Reading a minibinder interface on a SpaA-like prealbumin fold

The surface this binder covers is a patch of beta strands and neighbouring loops, where exposed backbone lies among hydrophobic, polar and charged side chains. It belongs to a SpaA-like prealbumin fold domain-containing protein from Cytophagales. Every structure and every effect on binding described here is computed, and none has been measured.

The target sequence is: MSFANFSFTNTDRTDDQIFNTNLKLTVLDEMGNPVEGATIKLYENEEDYNASENHIKEVFKTDKRGRVTIKDLDAEKYFVNVEKGDLNNYMTGNIVGPLENAKLNKANIIIN

The 64-residue starting binder is: MEKEYTIRAYLKKGKVRLEVEVDGKSISYPDVSELSEDDDFRITRLFINKYGPKNVSFLFYDEE

The binder meets the target mainly through its first strand, its helix, the loop after that helix and its fourth strand. Mutations are always in the binder, and each mutant is built from and compared with the working design, the best so far.

What does Ile48Met/Ser57Phe do? Ile48, in the helix, rests against target Thr92 and Gly93, while Ser57, in the fourth strand, lies along target Ile95 to Gly97 and hydrogen bonds to the Gly97 backbone. The pair is expected to reduce affinity greatly, and no reliable complex emerges. Phenylalanine may be too bulky so close to the target backbone, though methionine could share the blame.

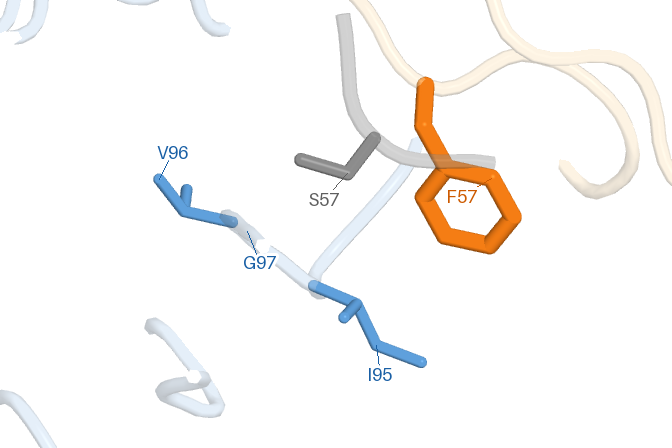
Ser57Phe beside target Ile95, Val96 and Gly97, with the old side chain gray, the new one orange and target residues blue. Only one of the repeated predictions is pictured each time, with dashes for its possible hydrogen bonds; the text goes by what most predictions agree on, which may be fewer bonds.

How about Glu4Lys/Leu59Glu? Glu4 forms a salt bridge with target Lys77, and Leu59, in the fourth strand, covers target Gly97. A large reduction in affinity is expected, with the binder's placement uncertain. Lysine would face a like charge, and glutamate would put a charge where a hydrophobic contact was.

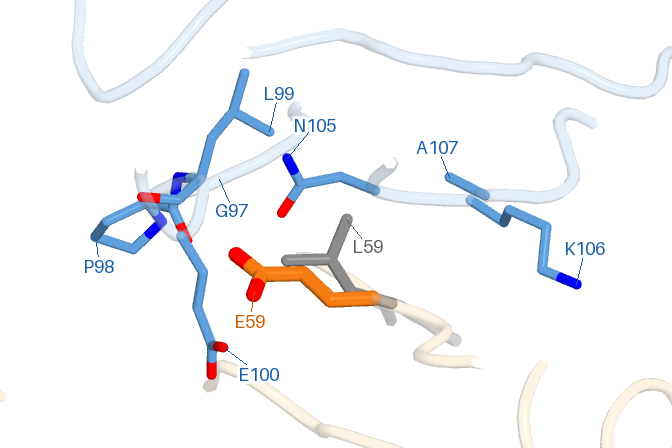
Leu59Glu near target Gly97, Leu99 and Ala107, overlaid on the earlier pose.

What follows from Phe41Leu/Tyr61Ile? Phe41, in the helix, contacts target Leu28, Met31, Gly32 and Ile110. Tyr61, in the fourth strand, lies against target Glu100, Lys103 and Asn105, hydrogen bonding to the last. Affinity is expected to be sharply reduced, and the model finds no convincing arrangement. Both sites lose an aromatic ring, and isoleucine cannot supply tyrosine's hydrogen bond.

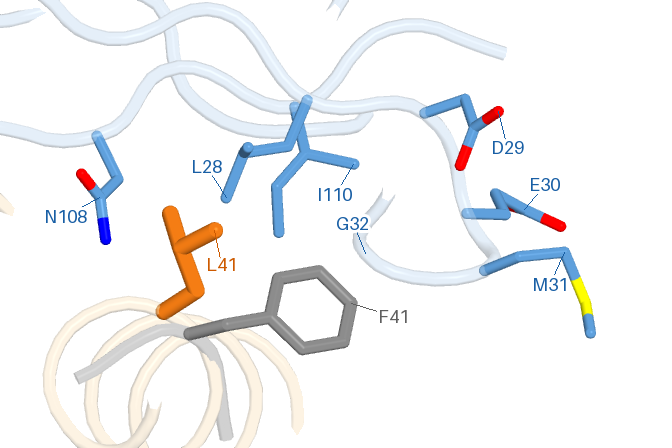
Phe41Leu near target Leu28, Met31 and Ile110, overlaid on the earlier pose.

And Phe41Leu/Phe60Tyr? Phe60 pairs its backbone with target Lys106 and leans on Lys106 and Ala107. This mutant is expected to enhance affinity and becomes the working design. Leu41 keeps target Leu28 and Ile110, Tyr60 preserves the phenylalanine's contacts, and binder Lys54 gains target Tyr49, Asn50 and Asn94. Neither mutation can take sole credit, but since leucine is acceptable here, Tyr61Ile becomes the likelier culprit in the previous mutant.

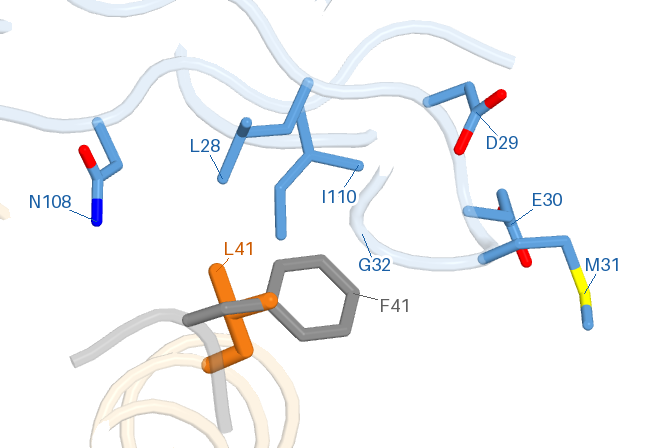
Phe41Leu beside target Leu28, Met31 and Ile110.

Where does Arg45Glu/Val56Phe lead? Arg45, in the helix, hydrogen bonds to the backbone of target Glu30 and touches Ile110, whereas Val56 only grazes target Ile95. Much reduced affinity is expected, without a dependable binding mode. Glutamate cannot donate that hydrogen bond and would bring negative charge toward an acidic loop; the larger residue at 56 may also disturb the binder.

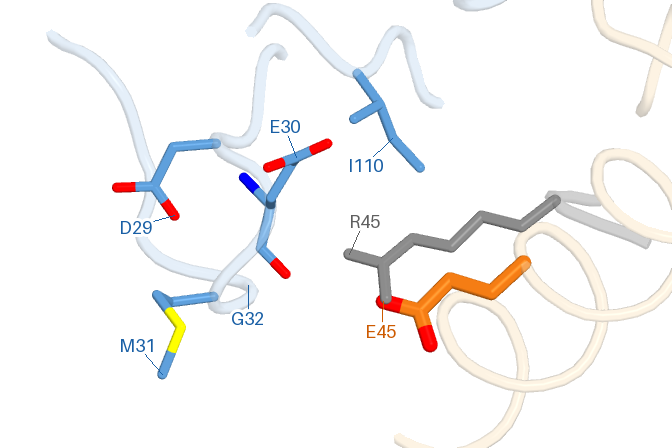
Arg45Glu near target Asp29, Glu30 and Ile110.

What of Glu4Ser/Pro53Ser/Ser57Ala/Tyr60Phe? Glu4, Ser57 and Tyr60 engage target Lys77, Gly97 and Lys106, respectively. Loop residue Pro53 sits against target Met91 and Gly93, its backbone bonded to that of Asn94. The set is expected to reduce affinity severely, leaving the complex unresolved. A salt bridge, a rigid proline and hydroxyl groups go together, so their costs cannot be separated.

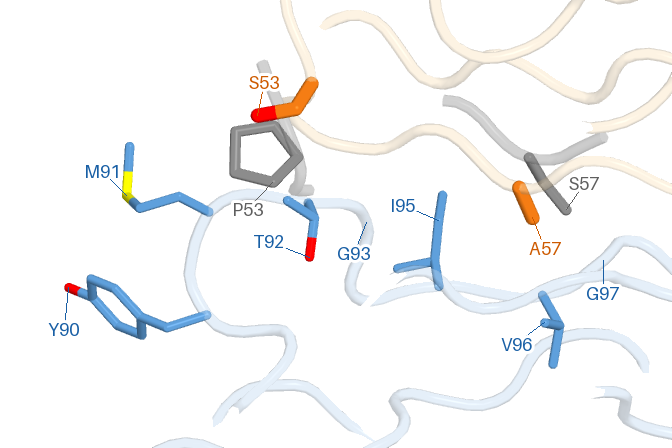
Pro53Ser and Ser57Ala near target Met91, Gly93 and Gly97, overlaid on the earlier pose.

How does Pro53Asn/Asp62Trp fare? Pro53 meets the target loop around Gly93, and Asp62, in the fourth strand, forms a salt bridge with target Lys106. Here the expectation is greatly reduced affinity, with no trustworthy docking. Tryptophan gives up the charge pairing, and losing proline may loosen the binder's loop.

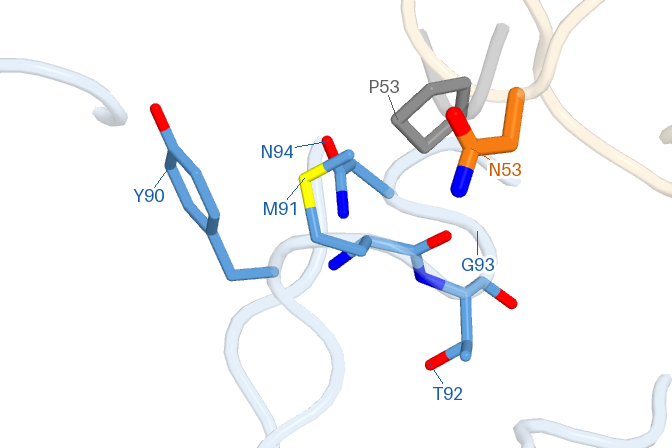
Pro53Asn near target Met91, Gly93 and Asn94, overlaid on the earlier pose.

What comes of Glu2Arg/Lys54Leu/Glu64Asn? Neither glutamate has a lasting partner, but loop residue Lys54 pairs with target Glu46, hydrogen bonds to Asn50 and touches Tyr49 and Asn94. These mutations are expected to reduce affinity substantially, and the binder has no clear position. Leucine can make neither polar interaction, which is a plausible cause.

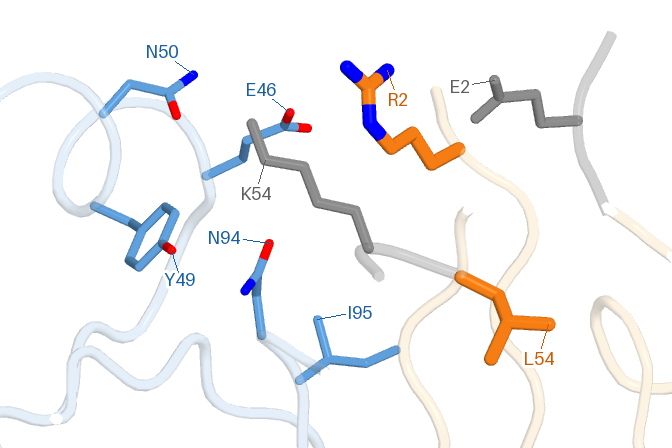
Lys54Leu and Glu2Arg with target Glu46, Tyr49 and Asn50, overlaid on the earlier pose.

Does Glu2Arg/Ile48Gln/Lys54Leu behave differently? It repeats the changes at Glu2 and Lys54 and replaces the isoleucine lying against target Thr92 and Gly93. Again a steep reduction in affinity is expected, with no settled complex. Suspicion falls on the shared mutations, though neither is tested alone.

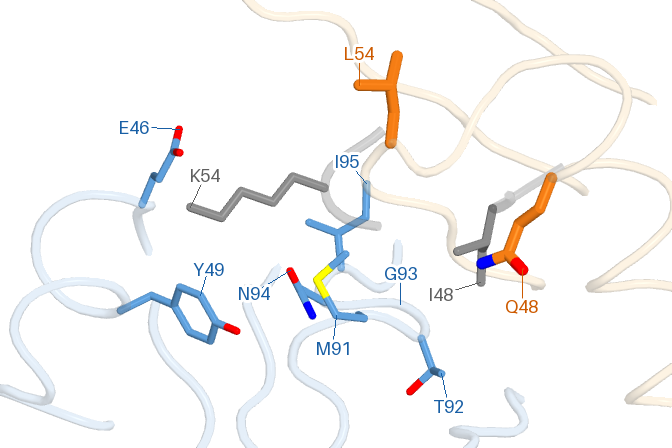
Lys54Leu and Ile48Gln near target Glu46, Thr92 and Gly93, overlaid on the earlier pose.

What would Tyr10Glu/Asn55Ile/Ser57Asn/Tyr60Gln do? Tyr10, in the first strand, hydrogen bonds to target Glu100, and Asn55 brushes target Ile95. Ser57 and Tyr60 hold the fourth strand against target Gly97 and Lys106. Affinity is expected to be heavily reduced, and the bound geometry is doubtful. Glu10 would probably repel target Glu100, while position 60 loses its ring.

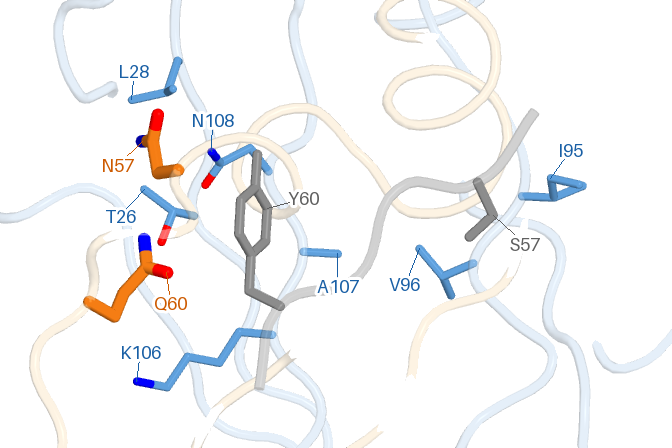
Ser57Asn and Tyr60Gln near target Ile95, Lys106 and Ala107, overlaid on the earlier pose.

And Arg8Leu/Tyr10Lys/Asn55Val/Ser57Asn? Besides Tyr10, Asn55 and Ser57, this alters Arg8, which reaches from the first strand to hydrogen bond with the target Pro98 backbone and form a salt bridge with Glu100. It is expected to reduce affinity greatly, with no credible placement. Leucine offers neither interaction, and asparagine may fit poorly in serine's space.

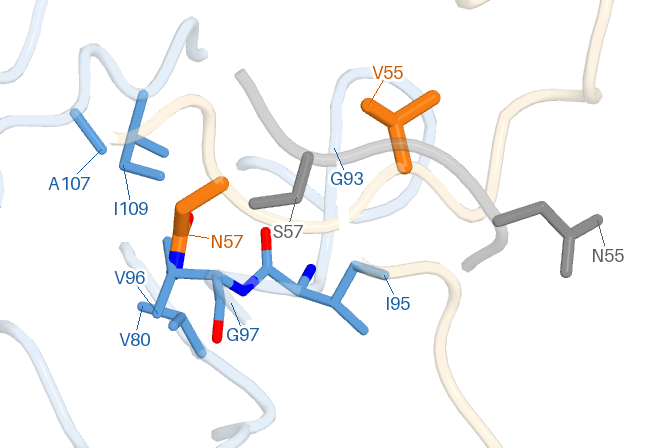
Ser57Asn and Asn55Val near target Ile95, Val96 and Gly97, overlaid on the earlier pose.

What happens with Thr6Val/Leu11Phe/Thr44Gln/Ile48Gln? Thr6, in the first strand, touches target Pro98, and Ile48 lies against target Thr92 and Gly93. Leu11 and the helix residue Thr44 have no regular partners. Enhanced affinity is expected, and all four mutations carry forward. Gln44 now hydrogen bonds to both the side chain and backbone of target Asn108, and Gln48 to the backbone of target Thr92. Val6 stays on target Pro98, and Phe11 remains off the interface. The glutamines' long polar side chains may outweigh the loss of Arg8's salt bridge and Pro53's backbone bond, though no mutation is isolated.

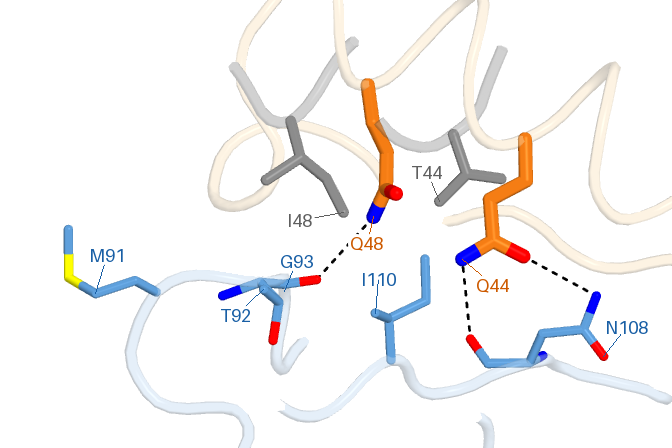
Ile48Gln and Thr44Gln beside target Thr92, Gly93 and Asn108.

How does Gln48Thr/Leu59Gln/Tyr60Asn compare? Gln48 bonds to target Thr92, and Leu59 covers target Gly97. Tyr60 by now spans target Lys106 to Asn108, with a hydrogen bond to Asn108. The mutant is expected to reduce affinity drastically, and its binding mode is undetermined. Threonine may be too short to reach, and the fourth strand loses much of its hydrophobic surface.

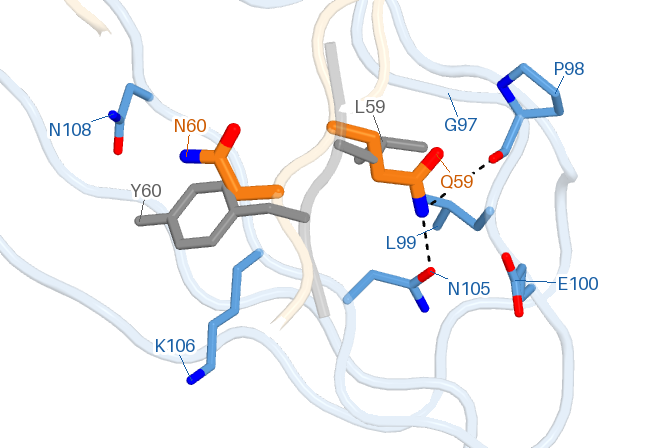
Leu59Gln and Tyr60Asn near target Gly97, Lys106 and Asn108.

What about Arg45Ser/Phe58Pro/Tyr60Met/Tyr61Ile? Arg45 bonds to target Glu30, Phe58 skims target Lys106 and Ala107, and the tyrosines bond to target Asn108 and Asn105. A major reduction in affinity is expected, with no well-defined complex. Several side-chain hydrogen bond donors disappear, and proline, lacking a backbone NH, probably disrupts the strand.

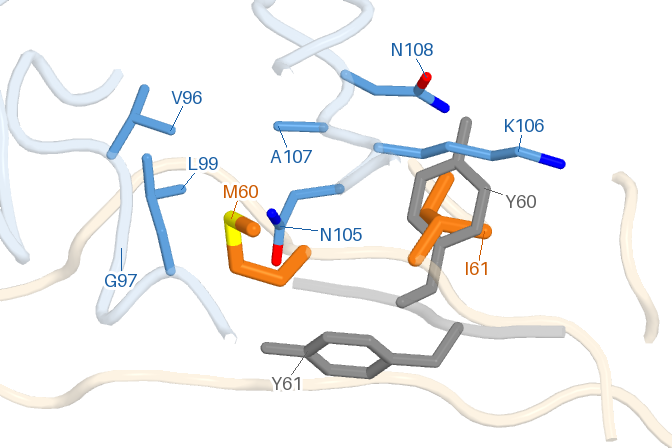
Tyr60Met and Tyr61Ile near target Asn105, Lys106 and Asn108.

Can the ring move one position, as in Leu59Tyr/Tyr60Ser? Leu59 touches target Gly97, while Tyr60 lies across target Lys106 to Asn108. The exchange is expected to reduce affinity by a wide margin. Tyr59 does bond to the target Gly97 backbone and reaches Leu99 and Ala107, but Ser60 keeps only the backbone pairing with target Lys106. Binder Val6, Leu41 and Gln48 also lose contacts. New contacts at 59 apparently cannot make up for these losses.

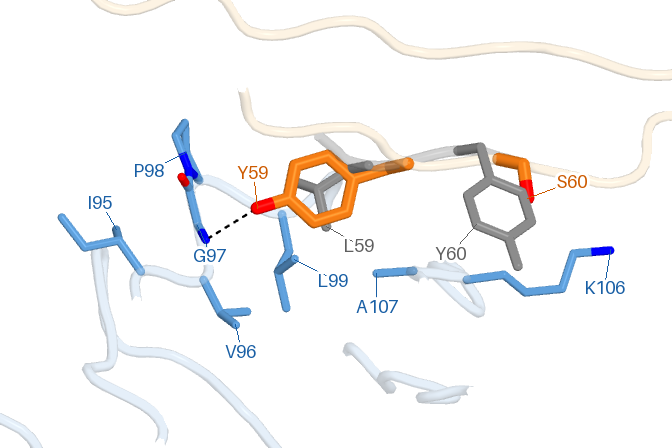
Leu59Tyr and Tyr60Ser beside target Gly97, Leu99, Lys106 and Ala107.

What is the effect of Gln44Tyr/Glu63Asp? Gln44 hydrogen bonds to target Asn108, and Glu63 has no consistent partner. Affinity is expected to be strongly reduced. Tyr44 lies against target Ile110 instead, and Asp63 stays unengaged. Binder Val6 and Ser57 gain some contact, but the lost Asn108 bonds seem to matter more.

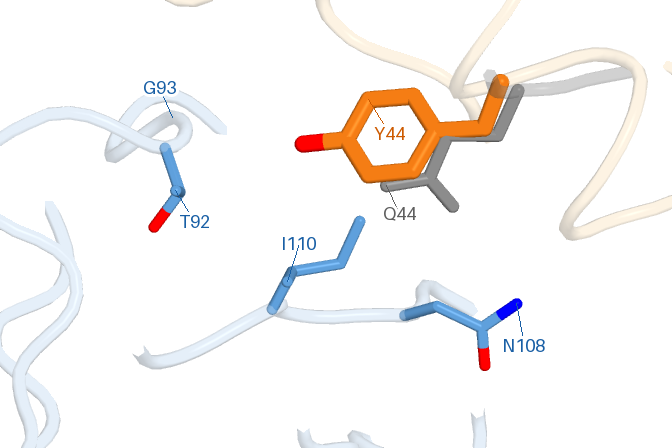
Gln44Tyr near target Asn108 and Ile110.

How might Arg45Glu/Lys54Tyr/Asp62Arg turn out? Arg45 bonds to the target Glu30 backbone, Lys54 now rests on target Met91, and Asp62 pairs with target Lys106. The trio is expected to reduce affinity severely, and no reliable bound structure appears. Both charge reversals would set like charges near each other, a likely explanation.

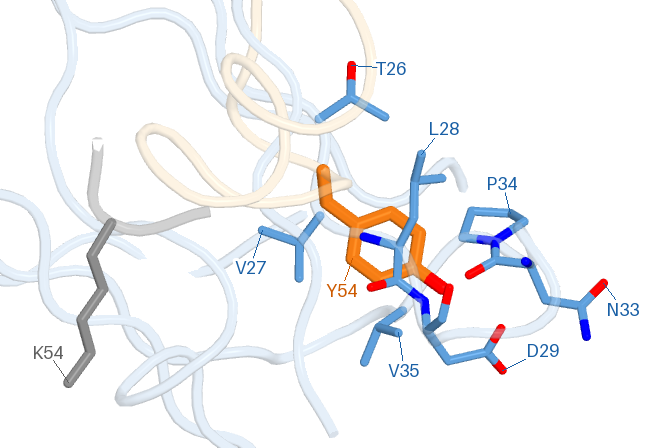
Lys54Tyr with target Leu28, Asp29 and Pro34, overlaid on the earlier pose.

What does Val6Thr/Lys15Arg/Val20Ile bring? Val6 touches target Pro98, while Lys15 and Val20, in the second strand, make no sustained contact. This combination is expected to enhance affinity and becomes the working design. The restored Thr6 only brushes target Gly97 and Pro98, and Arg15 and Ile20 stay off the interface. The contacts do not explain the gain.

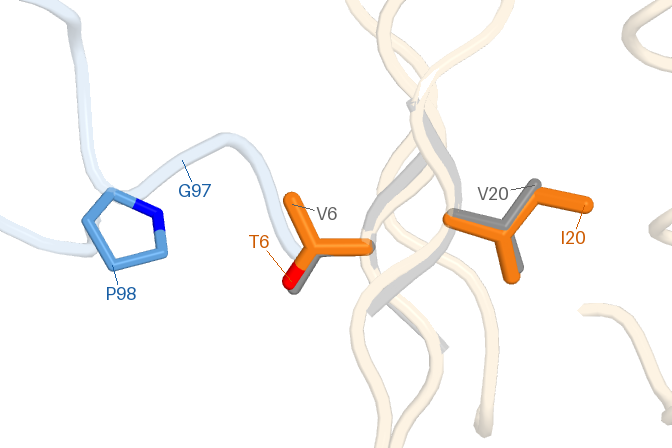
Val6Thr and Val20Ile, shown with target Gly97 and Pro98.

And Lys3Asp/Thr6Val? Lys3 has no steady partner, and Thr6 is in light contact with target Gly97 and Pro98. A large reduction in affinity is expected. Val6 regains its contact with target Pro98, Asp3 finds no partner, and binder Glu4 loses touch with target Ile95. Valine served in an earlier working design, so the charge reversal may contribute, but the cause remains unclear.

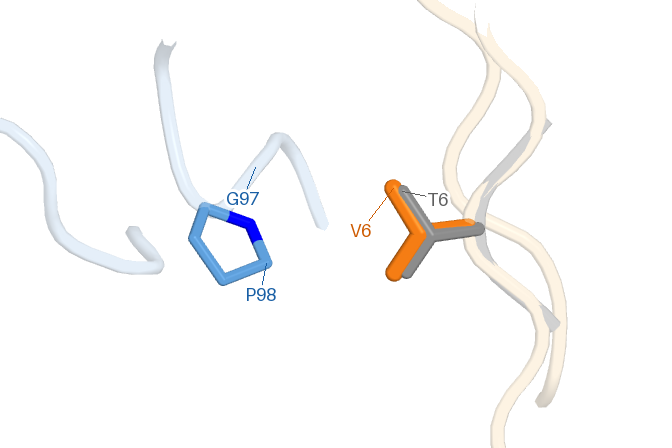
Thr6Val beside target Gly97 and Pro98.

The best design overall is the one reached with Val6Thr/Lys15Arg/Val20Ile. It differs from the start by Leu11Phe/Lys15Arg/Val20Ile/Phe41Leu/Thr44Gln/Ile48Gln/Phe60Tyr, has a confidently modelled interface, and is expected to have greatly enhanced affinity.

Its sequence is: MEKEYTIRAYFKKGRVRLEIEVDGKSISYPDVSELSEDDDLRIQRLFQNKYGPKNVSFLYYDEE

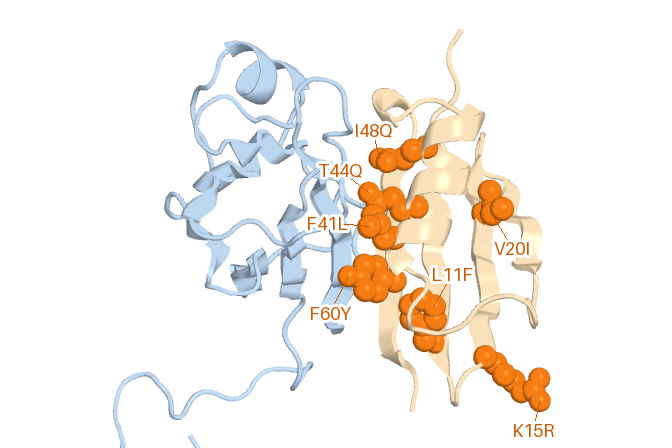
The whole final complex, with the target pale blue, the binder pale orange and side chains that differ from the start as orange spheres.

What, then, does this target want? Since mutations always came in groups, single-position preferences are inferences. Along the fourth strand, the predictions favor a small hydroxyl residue at 57 and leucine at 59 beside target Gly97. They favor tyrosines at 60 and 61 against target Asn105 to Asn108, with backbone pairing to Lys106, and aspartate at 62 to meet that lysine's charge.

On the helix, they favor a hydrophobic residue at 41 for target Leu28 and Ile110, where leucine suffices, and long hydrogen bond donors: Gln44 for target Asn108, Arg45 for the Glu30 backbone and Gln48 for the Thr92 backbone. Binder Asp40 also bonds to target Asn108. Around the rim, they favor keeping Glu4 opposite target Lys77, Arg8 and Tyr10 beside target Glu100, and Pro53 and Lys54 against target Thr92 and Met91. They argue against reversing charges at the interface, adding bulk at 57, putting proline in the fourth strand, stripping the rings from 60 and 61, and trading Gln44's hydrogen bonds for an aromatic contact.